The starting design is a 116-residue nanobody (VHH) that rests its CDR2 and CDR3 loops, and some adjoining framework, against a WbuC cupin-fold metalloprotein from Enterobacteriaceae. Every structure described here, and every gain, loss or lack of change, is computed rather than measured.

Target sequence: MTFKLLDFNLNNELKANAKKNERLRYHLNLHGSYNESVQRIIISLMRGTYIPPHYHEFKYQWEYFNVISGNICVIIFDQNGTVIEKFKLGQNTGAYGVEFSSNTIHTILCESEHSIILELKEGPFIPSKAKVIPSWAPDEQYCTYSRAEIVSVLEKIKPGQNLPEALLEQEL

Starting nanobody: EVQLVESGGGLVQPGRSLTLSCAASGFTFSDYNMGWYRQAPGKQRELVAAIIESIIDYADSVKGRFTISRDNAKNSIYLQMNSLRPEDTALYYCAADEVYLWGYYWGQGTQVTVSS

Predicted starting complex, target first:
Amino acid sequence: MTFKLLDFNLNNELKANAKKNERLRYHLNLHGSYNESVQRIIISLMRGTYIPPHYHEFKYQWEYFNVISGNICVIIFDQNGTVIEKFKLGQNTGAYGVEFSSNTIHTILCESEHSIILELKEGPFIPSKAKVIPSWAPDEQYCTYSRAEIVSVLEKIKPGQNLPEALLEQEL
Amino acid sequence: EVQLVESGGGLVQPGRSLTLSCAASGFTFSDYNMGWYRQAPGKQRELVAAIIESIIDYADSVKGRFTISRDNAKNSIYLQMNSLRPEDTALYYCAADEVYLWGYYWGQGTQVTVSS
């Protein structure tokens, strides 16, 4: 019987990998194959990373996030890009995890310098049924806004405000 | 820096075959998942075929007709398209991503037109 210890040496390695990655984040898959029935991902996030708002359309596609270290902010949107909920997870927030049902449009921000989260999702991964990015969500690589601009807007946006409108207002 | 360059598109008659190629540079090819997407005029971009580690998946509309393959030595992926139909007419894009296949890097696309 073999085990894998998740410890502070790993966390330091994960921080270094996220820091040098152009996306400012790094994913460690604990599953040996995308065919496994339980997908377990450790996600290392640097402040400034941008994860486009997204959702999963099939009922079995729940997502679970648990904060291992640091602080993150969760933002939930309606179909038009208006913020419905915004809340924090991590130390001194009173909350340590969240589970999303399918069709919940969400993103997360890293609020501390560095954060580590555990993501759980049901497998197997089926590429033709991958996540959906709403048309109003800025593409991570190919859009008119820089990552810094998008993250700055997301950090300030509040429930009731619309992300596309807030991005346009930033230009003025 | 990172580039994905598609080639092999063209005008062909229904029932014929084409092979698309995508040459990648600027990243460690073996660490990335790869796939083909297509976009017809007035439609959303859709996944055609993906190769993710040992998993290969296809859109239902192309199963049995299209085959994706990967050559790590040449930093390339290919799409063999057999029994082409007019509805396969689209701009075909190569995509790459580190985790799953969510389309972080894209090529400029190669046009495939199937008409008599």

Numbering is sequential along each chain and follows no antibody scheme. The binder's Leu47, Ala50, Ile52, Glu53, Ile55 and Asp57 cover two target loops, one carrying Tyr34 and the other Phe125, Pro127 and Ser128. CDR3 spreads from target Tyr34 and Gln39 to Glu22, Arg23 and Gln141. This design is the first incumbent, against which a mutant is judged until another replaces it.

The first mutant carries D57N in CDR2, where Asp57 lies against target Pro127 and hydrogen-bonds to the backbone and side chain of Ser128. It is predicted to bind worse. No reliable pose emerges, so the contacts of Asn57 are unknown. The amide is close to the carboxylate in size but may accept those hydrogen bonds less well.

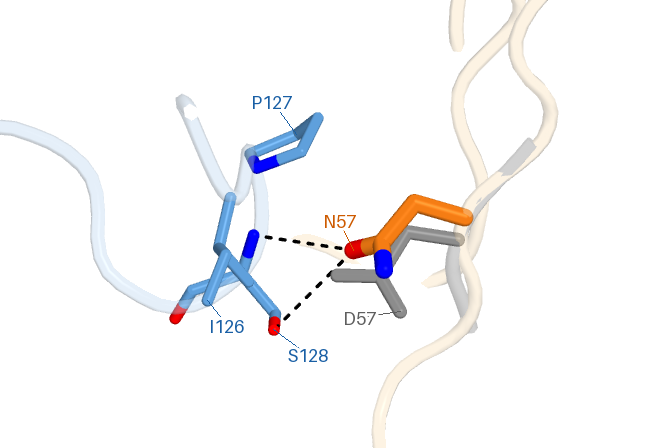
D57N beside target Ile126, Pro127 and Ser128, with the old side chain in gray, the new one in orange and target residues in blue. Each close-up shows one of several predicted models, with close polar atoms joined by dashes; the description keeps to bonds found in a majority of the models.

Next, D31K is paired with I52V. Asp31 in CDR1 has no persistent contact with the target, while Ile52 in CDR2 touches target Tyr34, Phe125 and Pro127. Predicted binding is improved, and both mutations pass into the incumbent. Val52 keeps the same partners with a smaller side chain, Lys31 stays free, and the backbone of binder Tyr104 gains a hydrogen bond to target Gln141. These modest changes do not reveal which mutation matters.

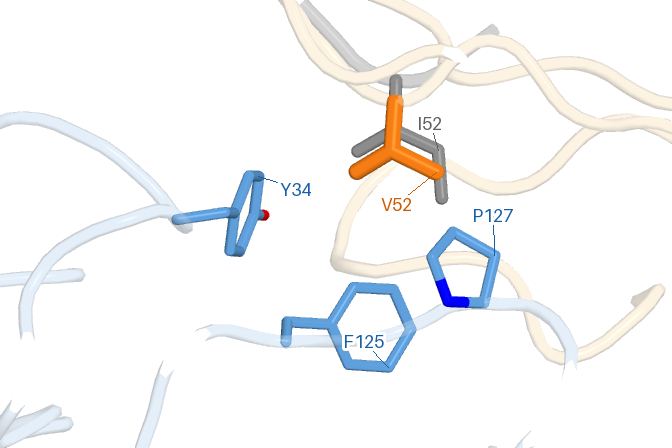
I52V with target Tyr34, Phe125 and Pro127.

I55L and D97Y alter Ile55, which sits against target Tyr34, Asn35 and Pro127, and CDR3's Asp97, which forms a salt bridge with target Arg23. This mutant is expected to be a weaker binder. Leu55 only grazes the target, Tyr97 finds no lasting partner, and the nanobody shifts, its Val99 and Tyr100 trading places on target His27 and Phe125. The lost charge pair, the looser CDR2 packing or both could be responsible.

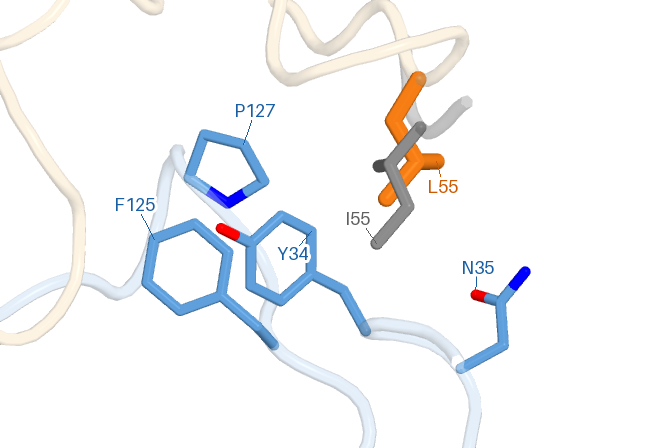
I55L among target Tyr34, Asn35, Phe125 and Pro127.

V52T comes with W102G. Val52 contacts target Tyr34, Phe125 and Pro127, and Trp102 in CDR3 leans on target Lys131. The pair is predicted to destabilize the complex severely, and the nanobody cannot be placed with confidence. Threonine brings a hydroxyl to a largely nonpolar patch, while glycine removes a large ring and makes the loop more flexible. Either is a plausible cause.

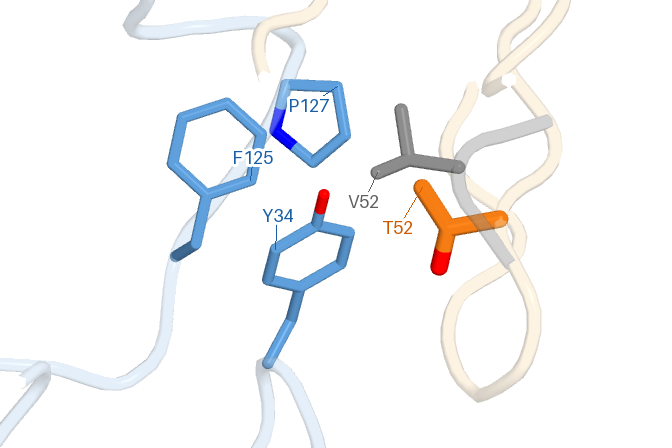
V52T with target Tyr34, Phe125 and Pro127.

In the mutant with I55V and Y105S, one mutation shortens Ile55 where it meets target Tyr34, Asn35 and Pro127. The other replaces CDR3's Tyr105, which hydrogen-bonds to target Glu22 and rests on Gln141. Predicted binding is greatly reduced. Val55 makes only glancing contact, Ser105 hydrogen-bonds to target Arg23, and in the altered pose binder Asp97 loses its salt bridge to that arginine. Shrinking side chains in separate parts of the interface probably gives up too much packing.

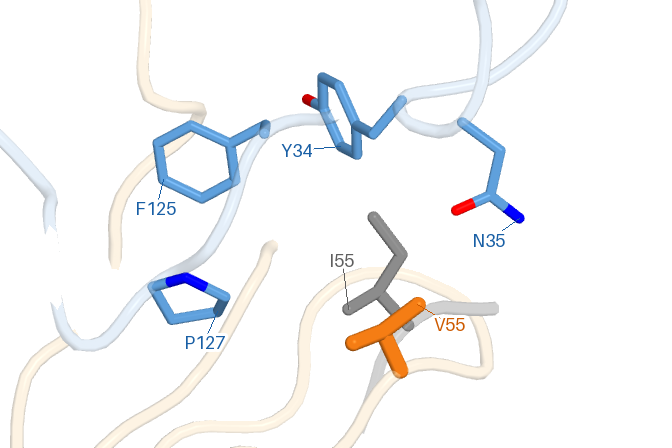
I55V near target Tyr34, Asn35, Phe125 and Pro127.

N33L and Y104L follow. Asn33 in CDR1 just brushes target Tyr34, whereas Tyr104 in CDR3 contacts target Glu22, Arg23, Glu140 and Gln141, with hydrogen bonds to Glu22 and Gln141. Predicted binding is essentially unchanged, and the incumbent stays. Leu33 settles on target Phe125 and Pro127, but Leu104 retains only faint contact. The binder moves, and its Asp97 switches from target Arg23 to Lys131. A gain at position 33 may be offsetting a loss at 104.

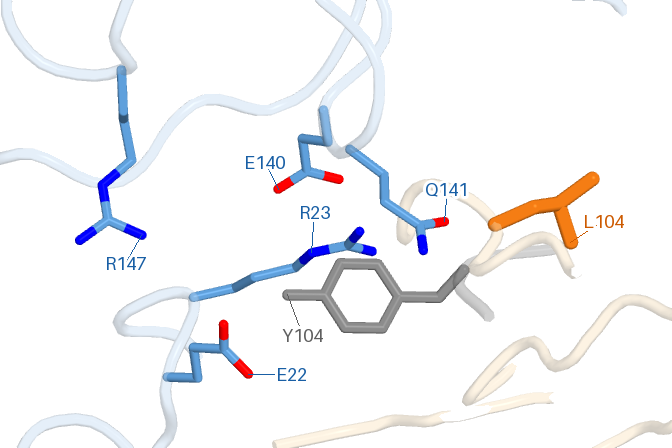
Y104L with target Glu22, Arg23, Glu140, Gln141 and Arg147.

D97G, on its own, removes the binder side chain that pairs with target Arg23. The mutation is computed to be unfavorable. Gly97 holds no contact, and although neighboring Glu98 takes over the salt bridge, binder Tyr104 and Tyr105 lose interactions with target Gln141. The substitute pairing apparently does not compensate, perhaps because glycine also loosens CDR3.

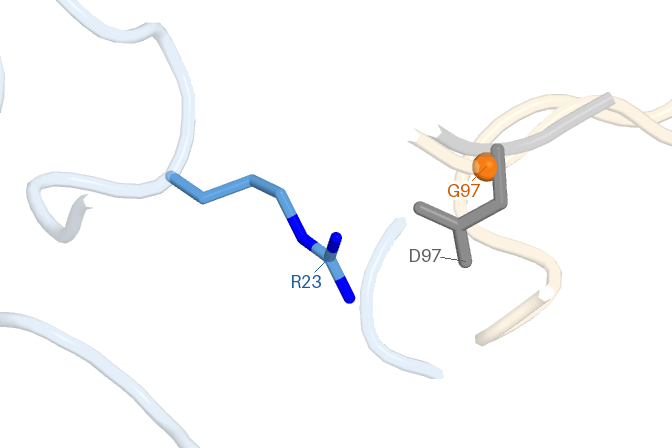
D97G beside target Arg23.

N33V puts a small, branched, nonpolar side chain in place of the CDR1 asparagine that skims target Tyr34. The mutant is predicted to bind better and becomes the incumbent. Val33 nestles against target Tyr34 and Phe125, and the pose changes. The backbone of binder Lys31 now hydrogen-bonds to Tyr34 and binder Glu53 reaches target Ser33, while binder Val52 lets go of Phe125 and Pro127. Covering the aromatic rings with a hydrophobic group likely helps, though the wider rearrangement may contribute too.

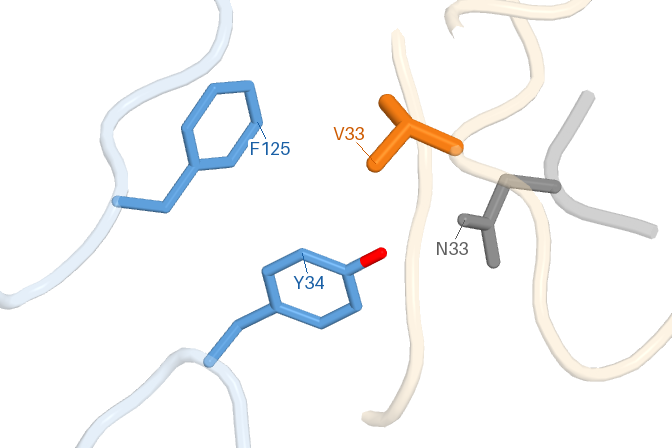
N33V with target Tyr34 and Phe125.

D57Y is combined with Y100M. Asp57 touches target Pro127 and hydrogen-bonds to Ser128. Tyr100 in CDR3 now lies among target His27, Asn29, His31, Tyr34, Gln39, Ile41 and Lys121, hydrogen-bonding to His31 and Gln39. Predicted binding is reduced. Tyr57 still lies against its loop, and Met100 keeps His27, His31, Tyr34 and Ile41, but neither retains the hydrogen bonds. Packing alone seems a poor replacement at one or both sites.

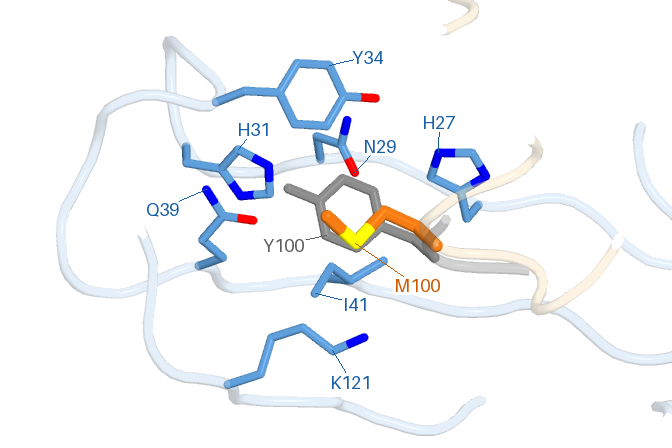
Y100M among target His27, Asn29, His31, Tyr34, Gln39, Ile41 and Lys121.

I55M exchanges the binder isoleucine on target Tyr34, Asn35 and Pro127 for a longer, unbranched side chain. The change is computed to be roughly neutral and is not carried forward. Met55 touches only Tyr34, which suggests that its other former contacts add little in this pose.

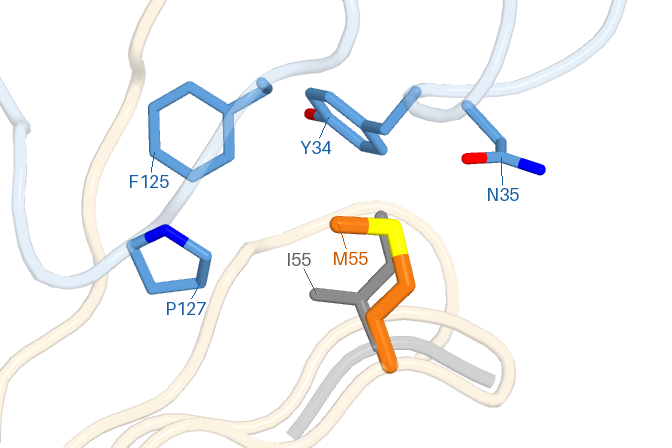
I55M near target Tyr34, Asn35, Phe125 and Pro127.

V99I and Y104W enlarge two CDR3 residues. Val99 rests on target Tyr34 and Phe125. Tyr104 now lies against target Lys131 and Ile133, hydrogen-bonding through its side chain to the Lys131 backbone and through its own backbone to Arg23. The result is expected to be a weaker binder. Both new residues keep their packing partners, but Trp104 lacks the bond to Lys131, and binder Val33 loses Tyr34. The missing hydroxyl may be the cost, or Ile99 may crowd the patch it shares with Val33.

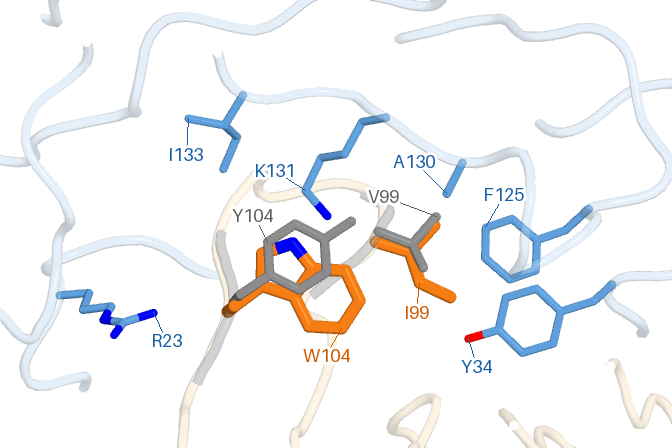
Y104W and V99I with target Arg23, Tyr34, Phe125, Ala130, Lys131 and Ile133.

F29V accompanies D57E. Phe29 in CDR1 makes no sustained target contact, and Asp57 sits on target Pro127 and Ser128, hydrogen-bonding to the serine. Together the mutations are predicted to stabilize the complex, and this mutant takes over as incumbent. Glu57 preserves the bonds to Ser128, while binder Leu47 replaces it on Pro127. Binder Lys31 and Ile55 lose their contacts with target Tyr34. The longer acid may reach the serine more comfortably, or Val29 may adjust CDR1 indirectly, but the contacts do not settle the matter.

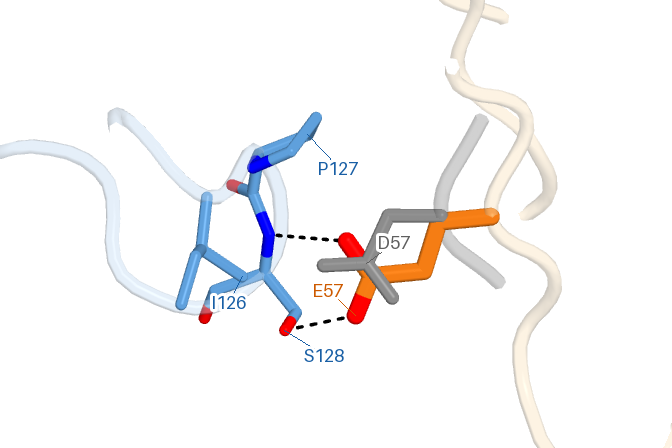
D57E beside target Ile126, Pro127 and Ser128.

V33D and E57D place an acid where Val33 meets target Tyr34 and Phe125, and shorten the glutamate bonded to target Ser128. This mutant is predicted to bind far worse. Asp33 touches and hydrogen-bonds to Tyr34 but leaves Phe125, whereas Asp57 keeps the serine bonds. The nanobody shifts, breaking the salt bridges from its Asp97 to target Lys131 and its Glu98 to target Arg23. Position 33 is the likelier cause, since earlier incumbents carry Asp57, although this pair cannot separate the two.

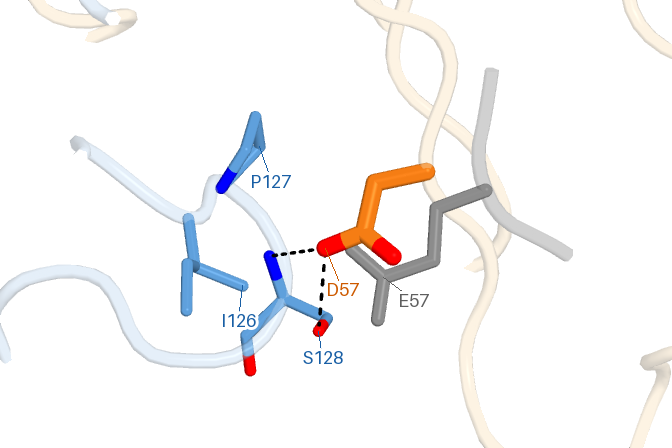
E57D beside target Ile126, Pro127 and Ser128.

V33D is then made alone, replacing the valine on target Tyr34 and Phe125 while binder Glu57 stays. It is computed to be strongly unfavorable, with no dependable pose from which to read contacts. This mutation is therefore enough for a large predicted loss, probably because a carboxylate is costly to strip of water against aromatic rings.

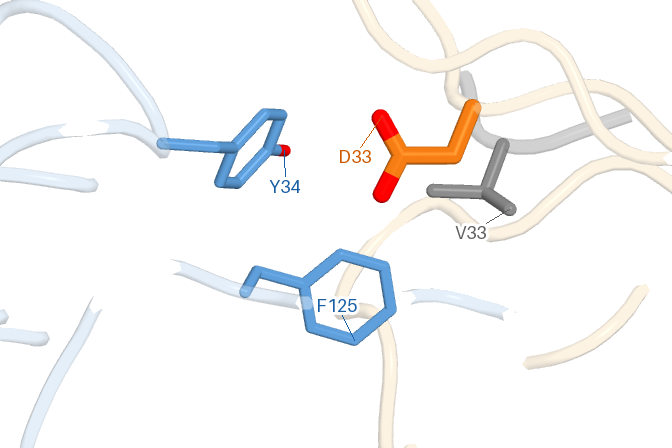
V33D with target Tyr34 and Phe125.

Y100R introduces a positive charge where the binder's tyrosine fills the site between target His27, Tyr34, Ile41 and Lys121 and hydrogen-bonds to His31 and Gln39. Predicted binding is sharply reduced. Arg100 keeps His27, Ile41 and the bond to Gln39, but loses Asn29, His31 and Tyr34 and comes close to the positive Lys121. Charge repulsion likely compounds the loss of the ring's fit.

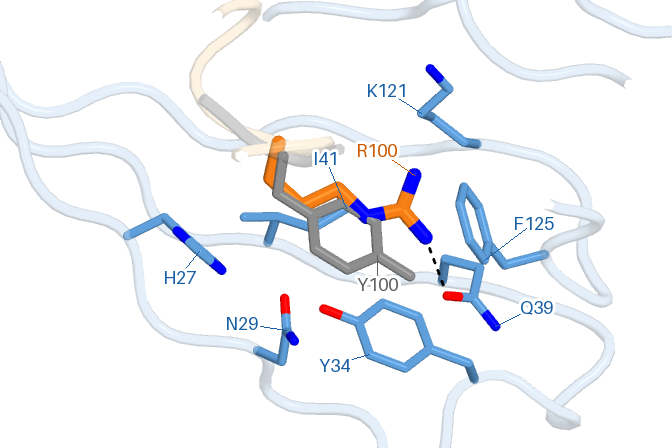
Y100R among target His27, Asn29, Tyr34, Gln39, Ile41, Lys121 and Phe125.

The best design overall carries F29V, D31K, N33V, I52V and D57E. It is predicted to bind far better than the starting nanobody, and its interface is modelled with confidence.

Final nanobody: EVQLVESGGGLVQPGRSLTLSCAASGFTVSKYVMGWYRQAPGKQRELVAAIVESIIEYADSVKGRFTISRDNAKNSIYLQMNSLRPEDTALYYCAADEVYLWGYYWGQGTQVTVSS

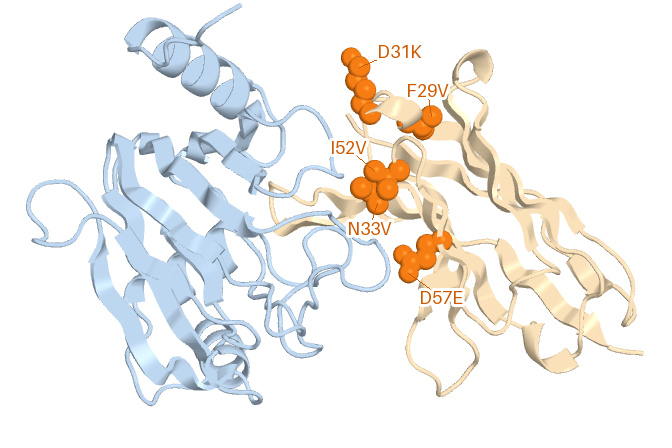
The whole final complex, with the target in pale blue, the binder in pale orange and the side chains that differ from the start as orange spheres.

Against this target, the predictions favor compact hydrophobic side chains on the patch formed by Tyr34 and Phe125. Valine at binder position 33 has the clearest support, with Val52 and Val99 alongside it. They also favor an acid at binder position 57 to hydrogen-bond to target Ser128, glutamate in the best design, while binder Leu47 and Ala50 cover Pro127.

In CDR3, the predictions favor tyrosines that both pack and hydrogen-bond: Tyr100 toward target His31 and Gln39, and Tyr104 toward target Lys131. Binder Asp97 and Glu98 supply acids for target Lys131 and Arg23. Binder Trp102 ends up among target Ile43, Ile51, His54, Phe65 and Ile108, a setting suited to a large aromatic ring, though no mutant tests it alone. The changes to avoid, by these predictions, are a negative charge at binder position 33, a positive charge at 100, and removal of the acids at 57 or 97. The paired mutations also counsel caution about making position 52 polar or trimming the side chains at 55, 102 and 105.